Student: The target is the beta-barrel protein YwiB from a Clostridiales bacterium: MRLVTMGTLTGENDTWKLRYEENQSDTKEKRRVTMTMDGGVVTMARDGSWGTNMVFRQGRRFETSYTTPFGSFGMGIFPTQVNYKVEDSGDGEIALRYQLDIQGQFTSVNDLKISFSPNNRA

The starting nanobody, numbered sequentially, is: DVQLVESGGGLVQPGGSLRLSCAASGFTFSNAQMGWFRQAPGKEREFIGAINKRNNKSWYAYSEKGRFTISRDNSKNTLYLQMNSLRPEDTAVYYCAAEIFDFKFLIATTYWGQGTLVTVSS

Modelled complex:
Amino acid sequence: MRLVTMGTLTGENDTWKLRYEENQSDTKEKRRVTMTMDGGVVTMARDGSWGTNMVFRQGRRFETSYTTPFGSFGMGIFPTQVNYKVEDSGDGEIALRYQLDIQGQFTSVNDLKISFSPNNRA
Amino acid sequence: DVQLVESGGGLVQPGGSLRLSCAASGFTFSNAQMGWFRQAPGKEREFIGAINKRNNKSWYAYSEKGRFTISRDNSKNTLYLQMNSLRPEDTAVYYCAAEIFDFKFLIATTYWGQGTLVTVSS
Repeated sequence: MRLVTMGTLTGENDTWKLRYEENQSDTKEKRRVTMTMDGGVVTMARDGSWGTNMVFRQGRRFETSYTTPFGSFGMGIFPTQVNYKVEDSGDGEIALRYQLDIQGQFTSVNDLKISFSPNNRA
Repeated sequence: DVQLVESGGGLVQPGGSLRLSCAASGFTFSNAQMGWFRQAPGKEREFIGAINKRNNKSWYAYSEKGRFTISRDNSKNTLYLQMNSLRPEDTAVYYCAAEIFDFKFLIATTYWGQGTLVTVSS
């Protein structure tokens, strides 16, 4: 599944923040997503009806939780690949590969790739 | 579209038993965690319990210990609630709910049924 949307990129000197909105076809909710890229670490924060903060450090498991009407559930993220590049032009890419567990049970291996480019080429 | 239709509600005497059913359609049933909620007149909707995708782990609100049993039949796309030792305070509208977690986008969505009335009265 691919999402194309408009966003903003801010930052400099290998510290970057990317903001955009998600609007999935299967849900009425819009969610703002903030991605940060700093020191080889990528973070993802999502707001909306429930929000999730994630930290992607290659080789280091991150534990968090999410809350729904059904309760609060533990979630573990083990990134095996955390790469990003932002060029002087503003073109860039984030590439994450991670293992996901829910309540301590392995669920999946996921790949997330975000590519971005300036809307205008001045 | 996701549809959840509860059935089996009605009038029952204190100390009696009742089995509720929830017929699910419009999604892959085995991909959802399923749960029961209830709402008594003038009160907020409260969580009763839920069961995982594989029908091998269930969890309940602390107050429902030992009286209620949740089960699911993935071949019939049906969720069940067995209620025993019913009391007048169990009088409420009972709701079926489905939680679907999209592992690629790390988003949980909850879908609700229309409810079935259970009245416990002599």

Tutor: All structures and binding outcomes here are computed predictions, not laboratory measurements.

Student: The first trial makes G35S and A97G. Binder G35 grazes target F70, and A97 rests against it. Does predicted binding improve or worsen?

Tutor: It worsens greatly, so the starting design remains the reference, our running best. No reliable pose emerges, leaving no contacts to show which change is responsible.

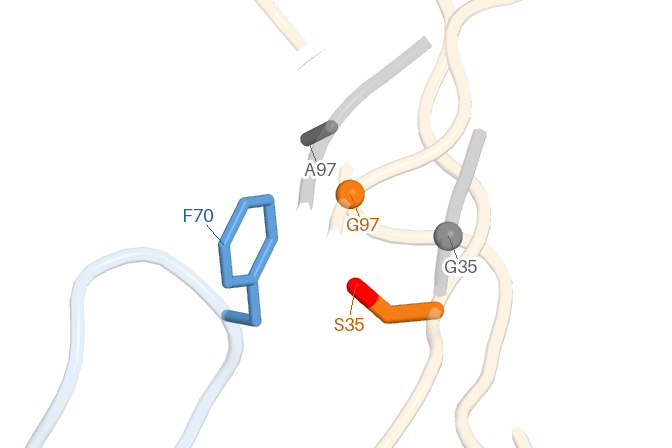
G35S and A97G near target F70, with old side chains gray, new ones orange and target residues blue. These views use one predicted model apiece and draw its polar contacts as dashes; the text follows the consensus of the predictions, so the two can differ.

Student: Next come F103T and F105L in CDR3. F103 touches target L100, I102 and T107, while F105 meets target M1 and R46. Should the variant keep, gain or lose binding?

Tutor: It is predicted to gain, and becomes the reference. T103 hydrogen-bonds to target N110 and, through its backbone, to Y98 and N110. L105 preserves the old contacts, and binder F101 now reaches target M75 and I102. The smaller, polar threonine may let the loop settle against these strands, though neither change is tested alone.

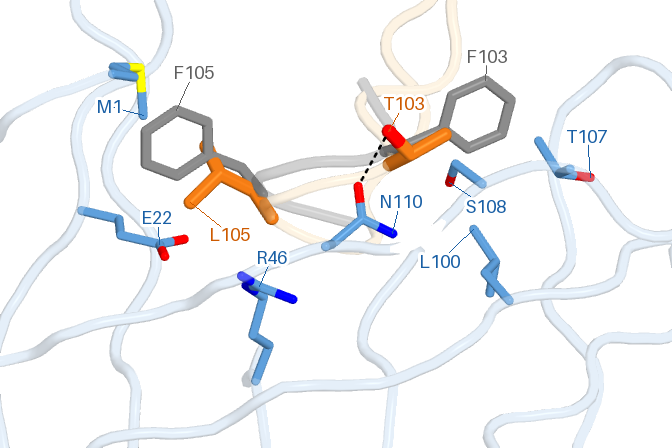
F103T and F105L with target M1, R46, L100 and N110.

Student: Binder M34 skims target F70, and F101 lies against target Y66, M75, L100 and I102. Does the M34F, F101V variant bind more tightly or more loosely?

Tutor: More loosely, in the prediction. F34 still only skims target F70, while V101 retains just a faint touch on Y66. Valine is probably too short to span that hydrophobic patch.

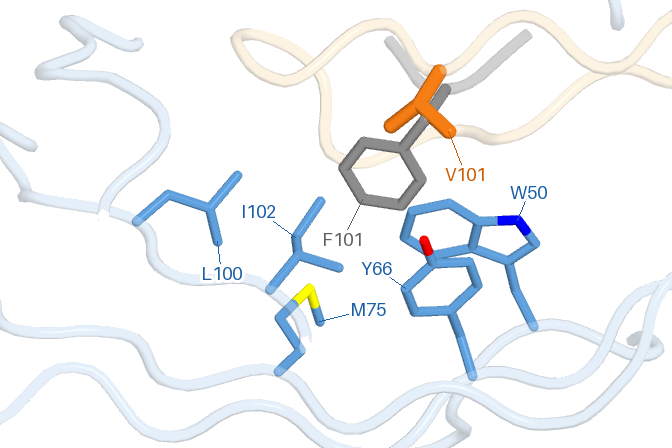
F101V with target Y66, M75, L100 and I102.

Student: Do A50T, L105F and I107Y help or hurt? On the target, A50 contacts F70, L105 contacts M1 and R46, and I107 contacts R31 and R46.

Tutor: They hurt predicted binding. T50 and F105 keep the same partners, and Y107 lies against target Q24, R46 and W50. Binder W59 loses its hydrogen bond to the target F70 backbone. Threonine may crowd that loop, but the three effects cannot be separated.

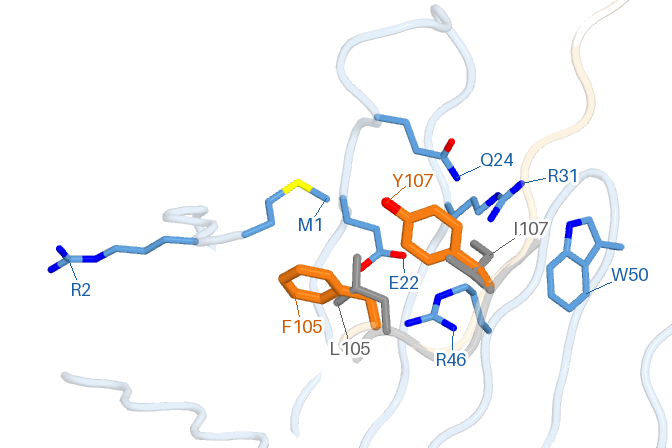
I107Y and L105F with target M1, Q24, R31, R46 and W50.

Student: What is expected of L105E, L106N and Y111N? L105 touches target M1, L106 nestles among target M54, F56, Y98 and L100, and Y111 brushes target S25.

Tutor: A likely loss of binding. E105 leaves target M1, N111 has no stable partner, and N106 trades its hydrophobic contacts for a hydrogen bond to target Y98. Binder T103 and K104 also lose hydrogen bonds. An amide presumably suits that greasy pocket poorly.

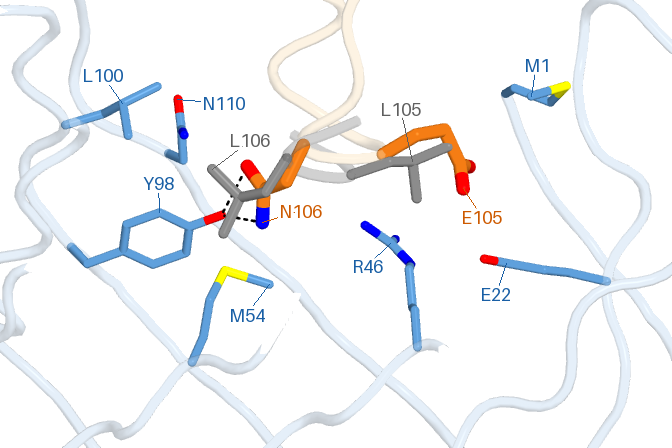
L106N and L105E with target M1, M54, Y98 and L100.

Student: Binder E99 hydrogen-bonds to target T68 and touches F70, while F101 covers the patch around target Y66. Is binding tighter or looser with E99R and F101Y?

Tutor: Far looser, as modelled, with no trustworthy pose. Reversing a charge or burying a hydroxyl could each be costly, but there are no contacts to decide.

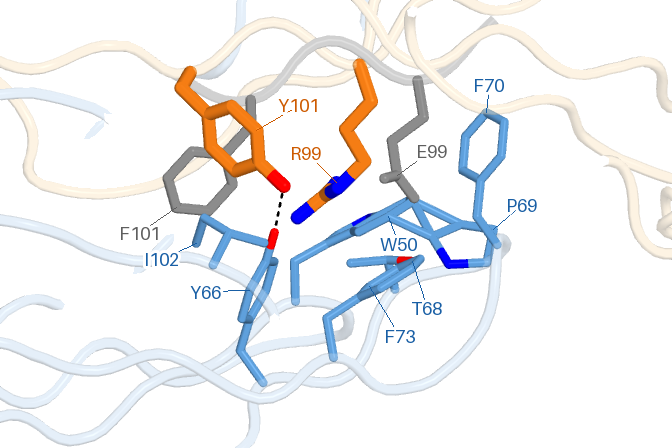
E99R and F101Y with target Y66, T68, F70 and I102.

Student: Do A97V and L105R improve or worsen binding? A97 sits against target F70, and L105 against target M1.

Tutor: Neither; the prediction is about level, and the reference stays. V97 still meets target F70. R105 forms a salt bridge with target E22 but approaches the like-charged R46. Binder L106 loses its backbone bond to target R46, and binder W112 leaves target P69. Gains and losses may cancel.

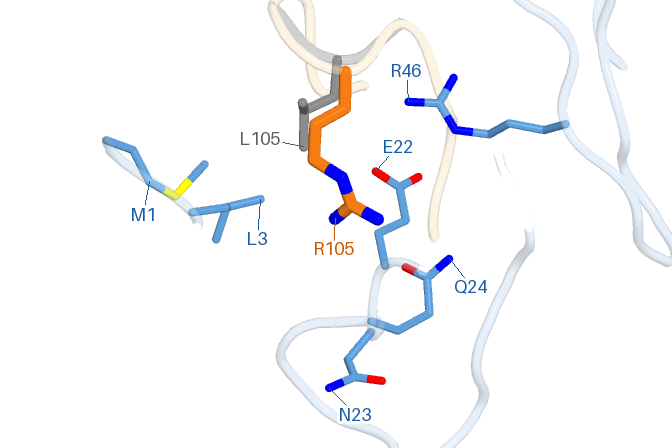
L105R with target M1, E22 and R46.

Student: G35M and L105Q replace the glycine grazing target F70 and the leucine on target M1. Is binding kept, gained or lost?

Tutor: Some is expected to be lost. M35 presses on target F70, Q105 gives up target M1, and the pose shifts. The binder gains contacts with target F73, but its Q33 and A50 leave target F70. Methionine's bulk may displace that loop.

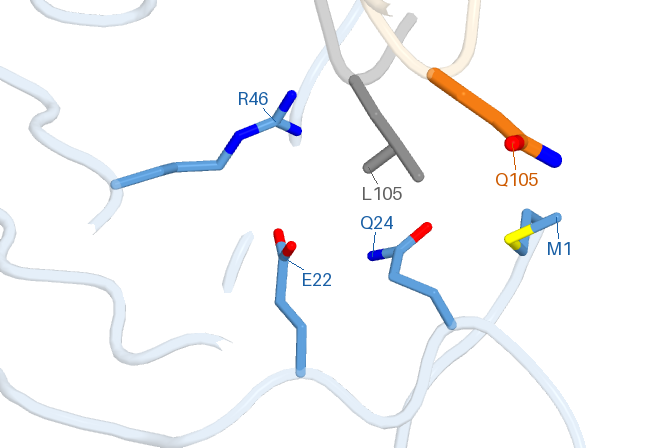
L105Q with target M1, E22, Q24 and R46.

Student: Binder D102 has no lasting contact, and the K104 backbone bonds to target Y98. Do D102N and K104V tighten or loosen binding?

Tutor: They are predicted to tighten it, and both enter the reference. V104 keeps that bond and adds contact with target L112, while N102 brushes target M1, although binder L106 loses its bond to target R46. Valine plausibly suits a leucine neighbour better than lysine does, but N102 may contribute too.

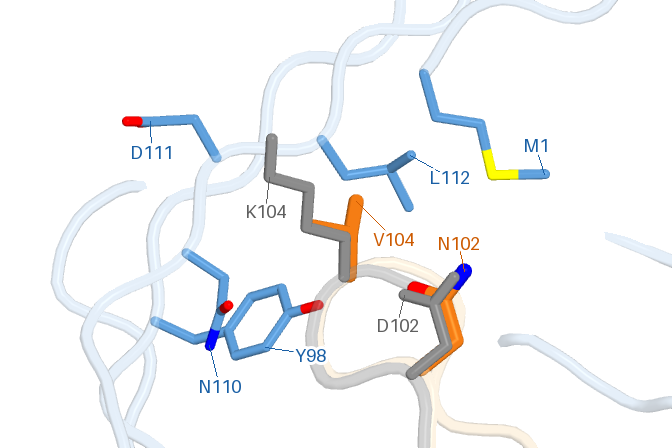
K104V and D102N with target M1, Y98 and L112.

Student: Do Q33Y, I107Y and T110S improve or worsen things? Q33 touches target F70, I107 target R31 and R46, and T110 target P69.

Tutor: They improve computed binding and are carried forward. Y33 spans target F70, F73 and I102. Y107 rests on target Q24 and R46 and hydrogen-bonds to D26. S110 hardly reaches target P69, and binder E99 loses its bond to target T68. The added aromatic surface may outweigh those losses. I107Y also appears in an earlier losing trial, so it cannot simply take the credit.

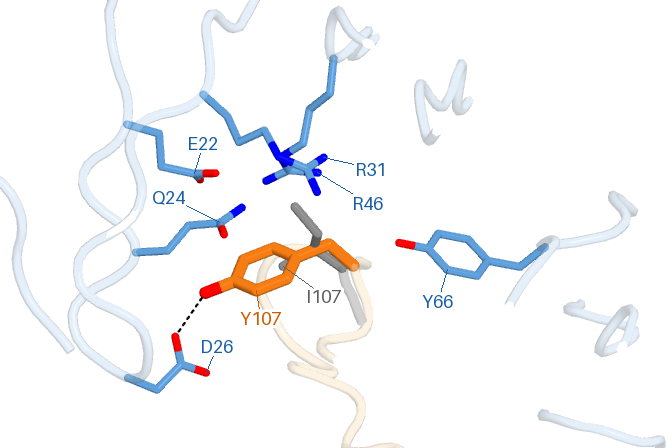
I107Y with target Q24, D26, R31 and R46.

Student: A50 contacts target F70, while T103 touches target L100 and bonds to N110. Should A50G with T103I keep, gain or lose binding?

Tutor: A large loss is predicted. Binder G50 and Y33 both lose target F70. I103 makes backbone bonds to target Y98 and N110 but lacks the side-chain bond to N110. Alanine's methyl and threonine's hydroxyl may both matter.

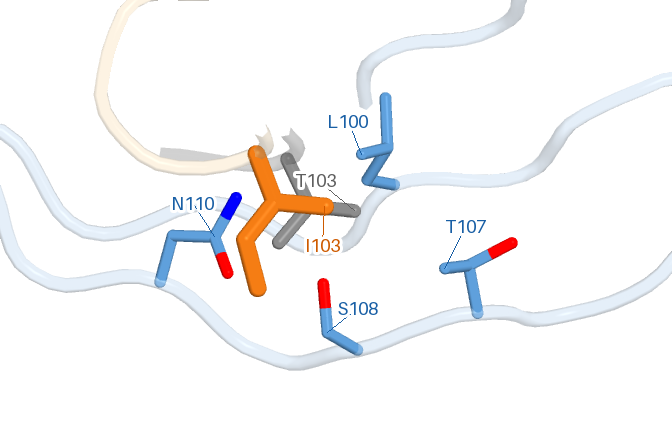
T103I with target L100, T107, S108 and N110.

Student: L105 lies on target M1, and Y111 now hydrogen-bonds to the target D26 backbone. Does the L105D, Y111H variant hold more tightly or more loosely?

Tutor: Much more loosely, by prediction. D105 adds hydrogen bonds to target S25 and R31, but H111 loses its hold, and the bonds from binder T103 and V104 to target N110 and Y98 are partly lost. Aspartate may draw the loop away from those strands.

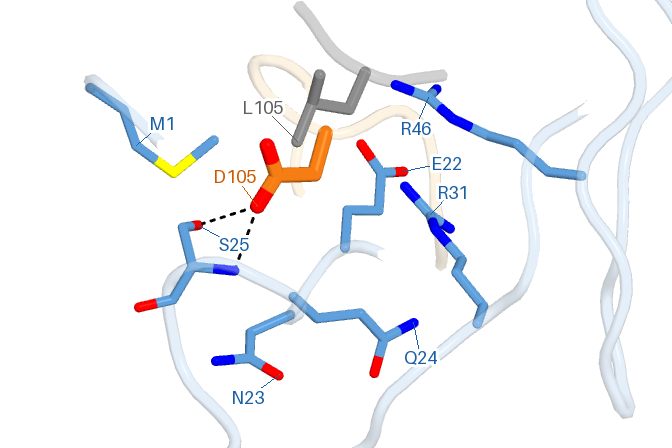
L105D with target M1, S25, R31 and R46.

Student: Do L105E and L106F help or hurt? L105 meets target M1 and R46, and L106 sits among target M44, M54, F56, I77, Y98 and L100.

Tutor: They hurt modelled binding badly. E105 bonds to target S25 and R31, F106 touches only target W50, M54 and Y98, and binder T103 and V104 again lose hydrogen bonds. The rigid ring probably fits the pocket poorly, and glutamate may tug the loop aside.

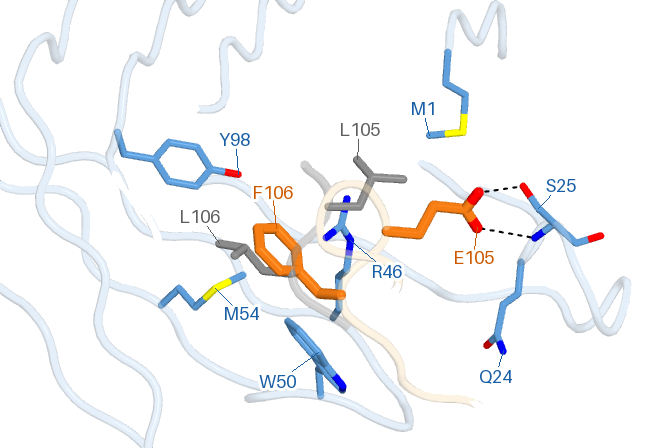
L106F and L105E with target S25, W50, M54 and Y98.

Student: F101 contacts target Y66, F73 and I102, and V104 contacts target Y98, N110 and L112. What is expected with F101H and V104I?

Tutor: A steep predicted loss, without a dependable pose to explain it. Histidine may be too polar, or isoleucine too large.

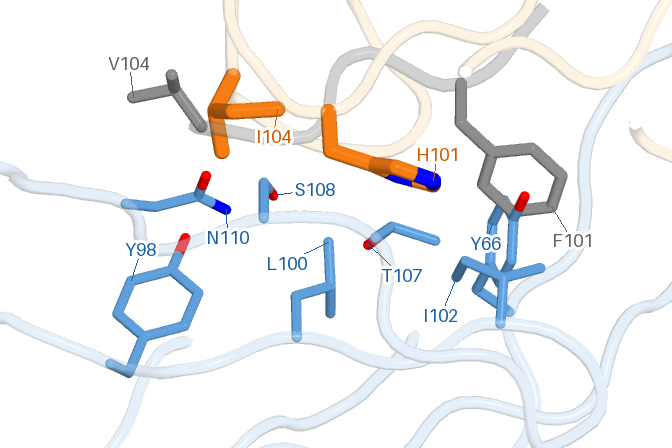
V104I and F101H with target Y66, Y98, I102 and N110.

Student: L106F and Y111H replace the leucine in the pocket around target M54 and the tyrosine bonded to target D26. Is binding tighter or looser?

Tutor: Far looser than the reference, as computed. F106 touches target M44, M54 and Y98 and makes a backbone bond to R46, but misses F56, I77 and L100. H111 finds no steady partner, and binder V104 loses its contacts. Phenylalanine may lever the loop outward, though it is never tried alone.

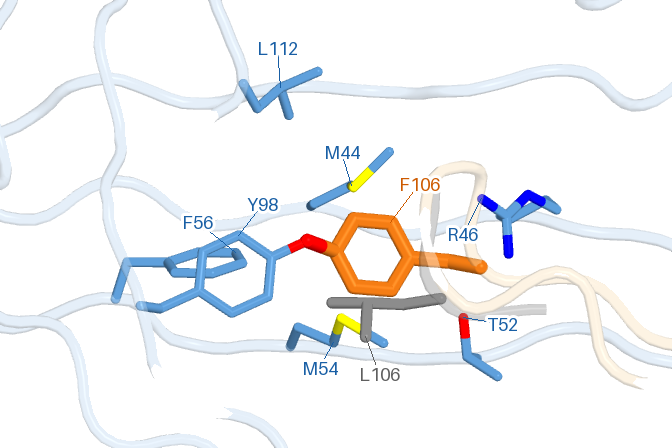
L106F with target M44, R46, M54, F56 and Y98.

Student: Which design comes out best overall?

Tutor: The one carrying Q33Y, D102N, F103T, K104V, F105L, I107Y and T110S. It is predicted to bind far better than the start, with moderate confidence in its interface: DVQLVESGGGLVQPGGSLRLSCAASGFTFSNAYMGWFRQAPGKEREFIGAINKRNNKSWYAYSEKGRFTISRDNSKNTLYLQMNSLRPEDTAVYYCAAEIFNTVLLYATSYWGQGTLVTVSS

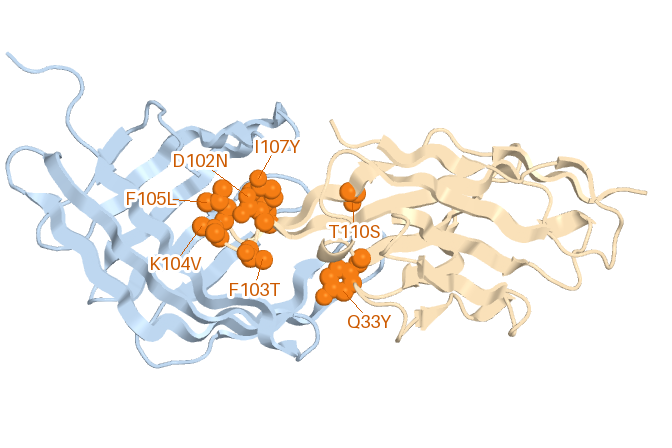
The final complex, with the target pale blue, the binder pale orange and changed side chains as orange spheres.

Student: What does this target want from a binder?

Tutor: The predictions favor a close hydrophobic fit in two places. Target P69 and F70 are enclosed by binder Y33, F37, F47, W59 and W112, together with E99 and the small A50 and A97, while position 35 stays glycine. Against the target's strands, CDR3 does best with phenylalanine at 101, a hydrogen-bonding threonine at 103, valine at 104 and leucine at 106. Nearby, binder L105 covers target M1, and tyrosines at 107 and 111 bond to target D26.

They disfavor variants with glycine at 50 or 97, arginine at 99, smaller or more polar residues at 101, acids at 105, asparagine or phenylalanine at 106, or loss of Y111. Because the changes come in groups, each of these preferences remains an inference.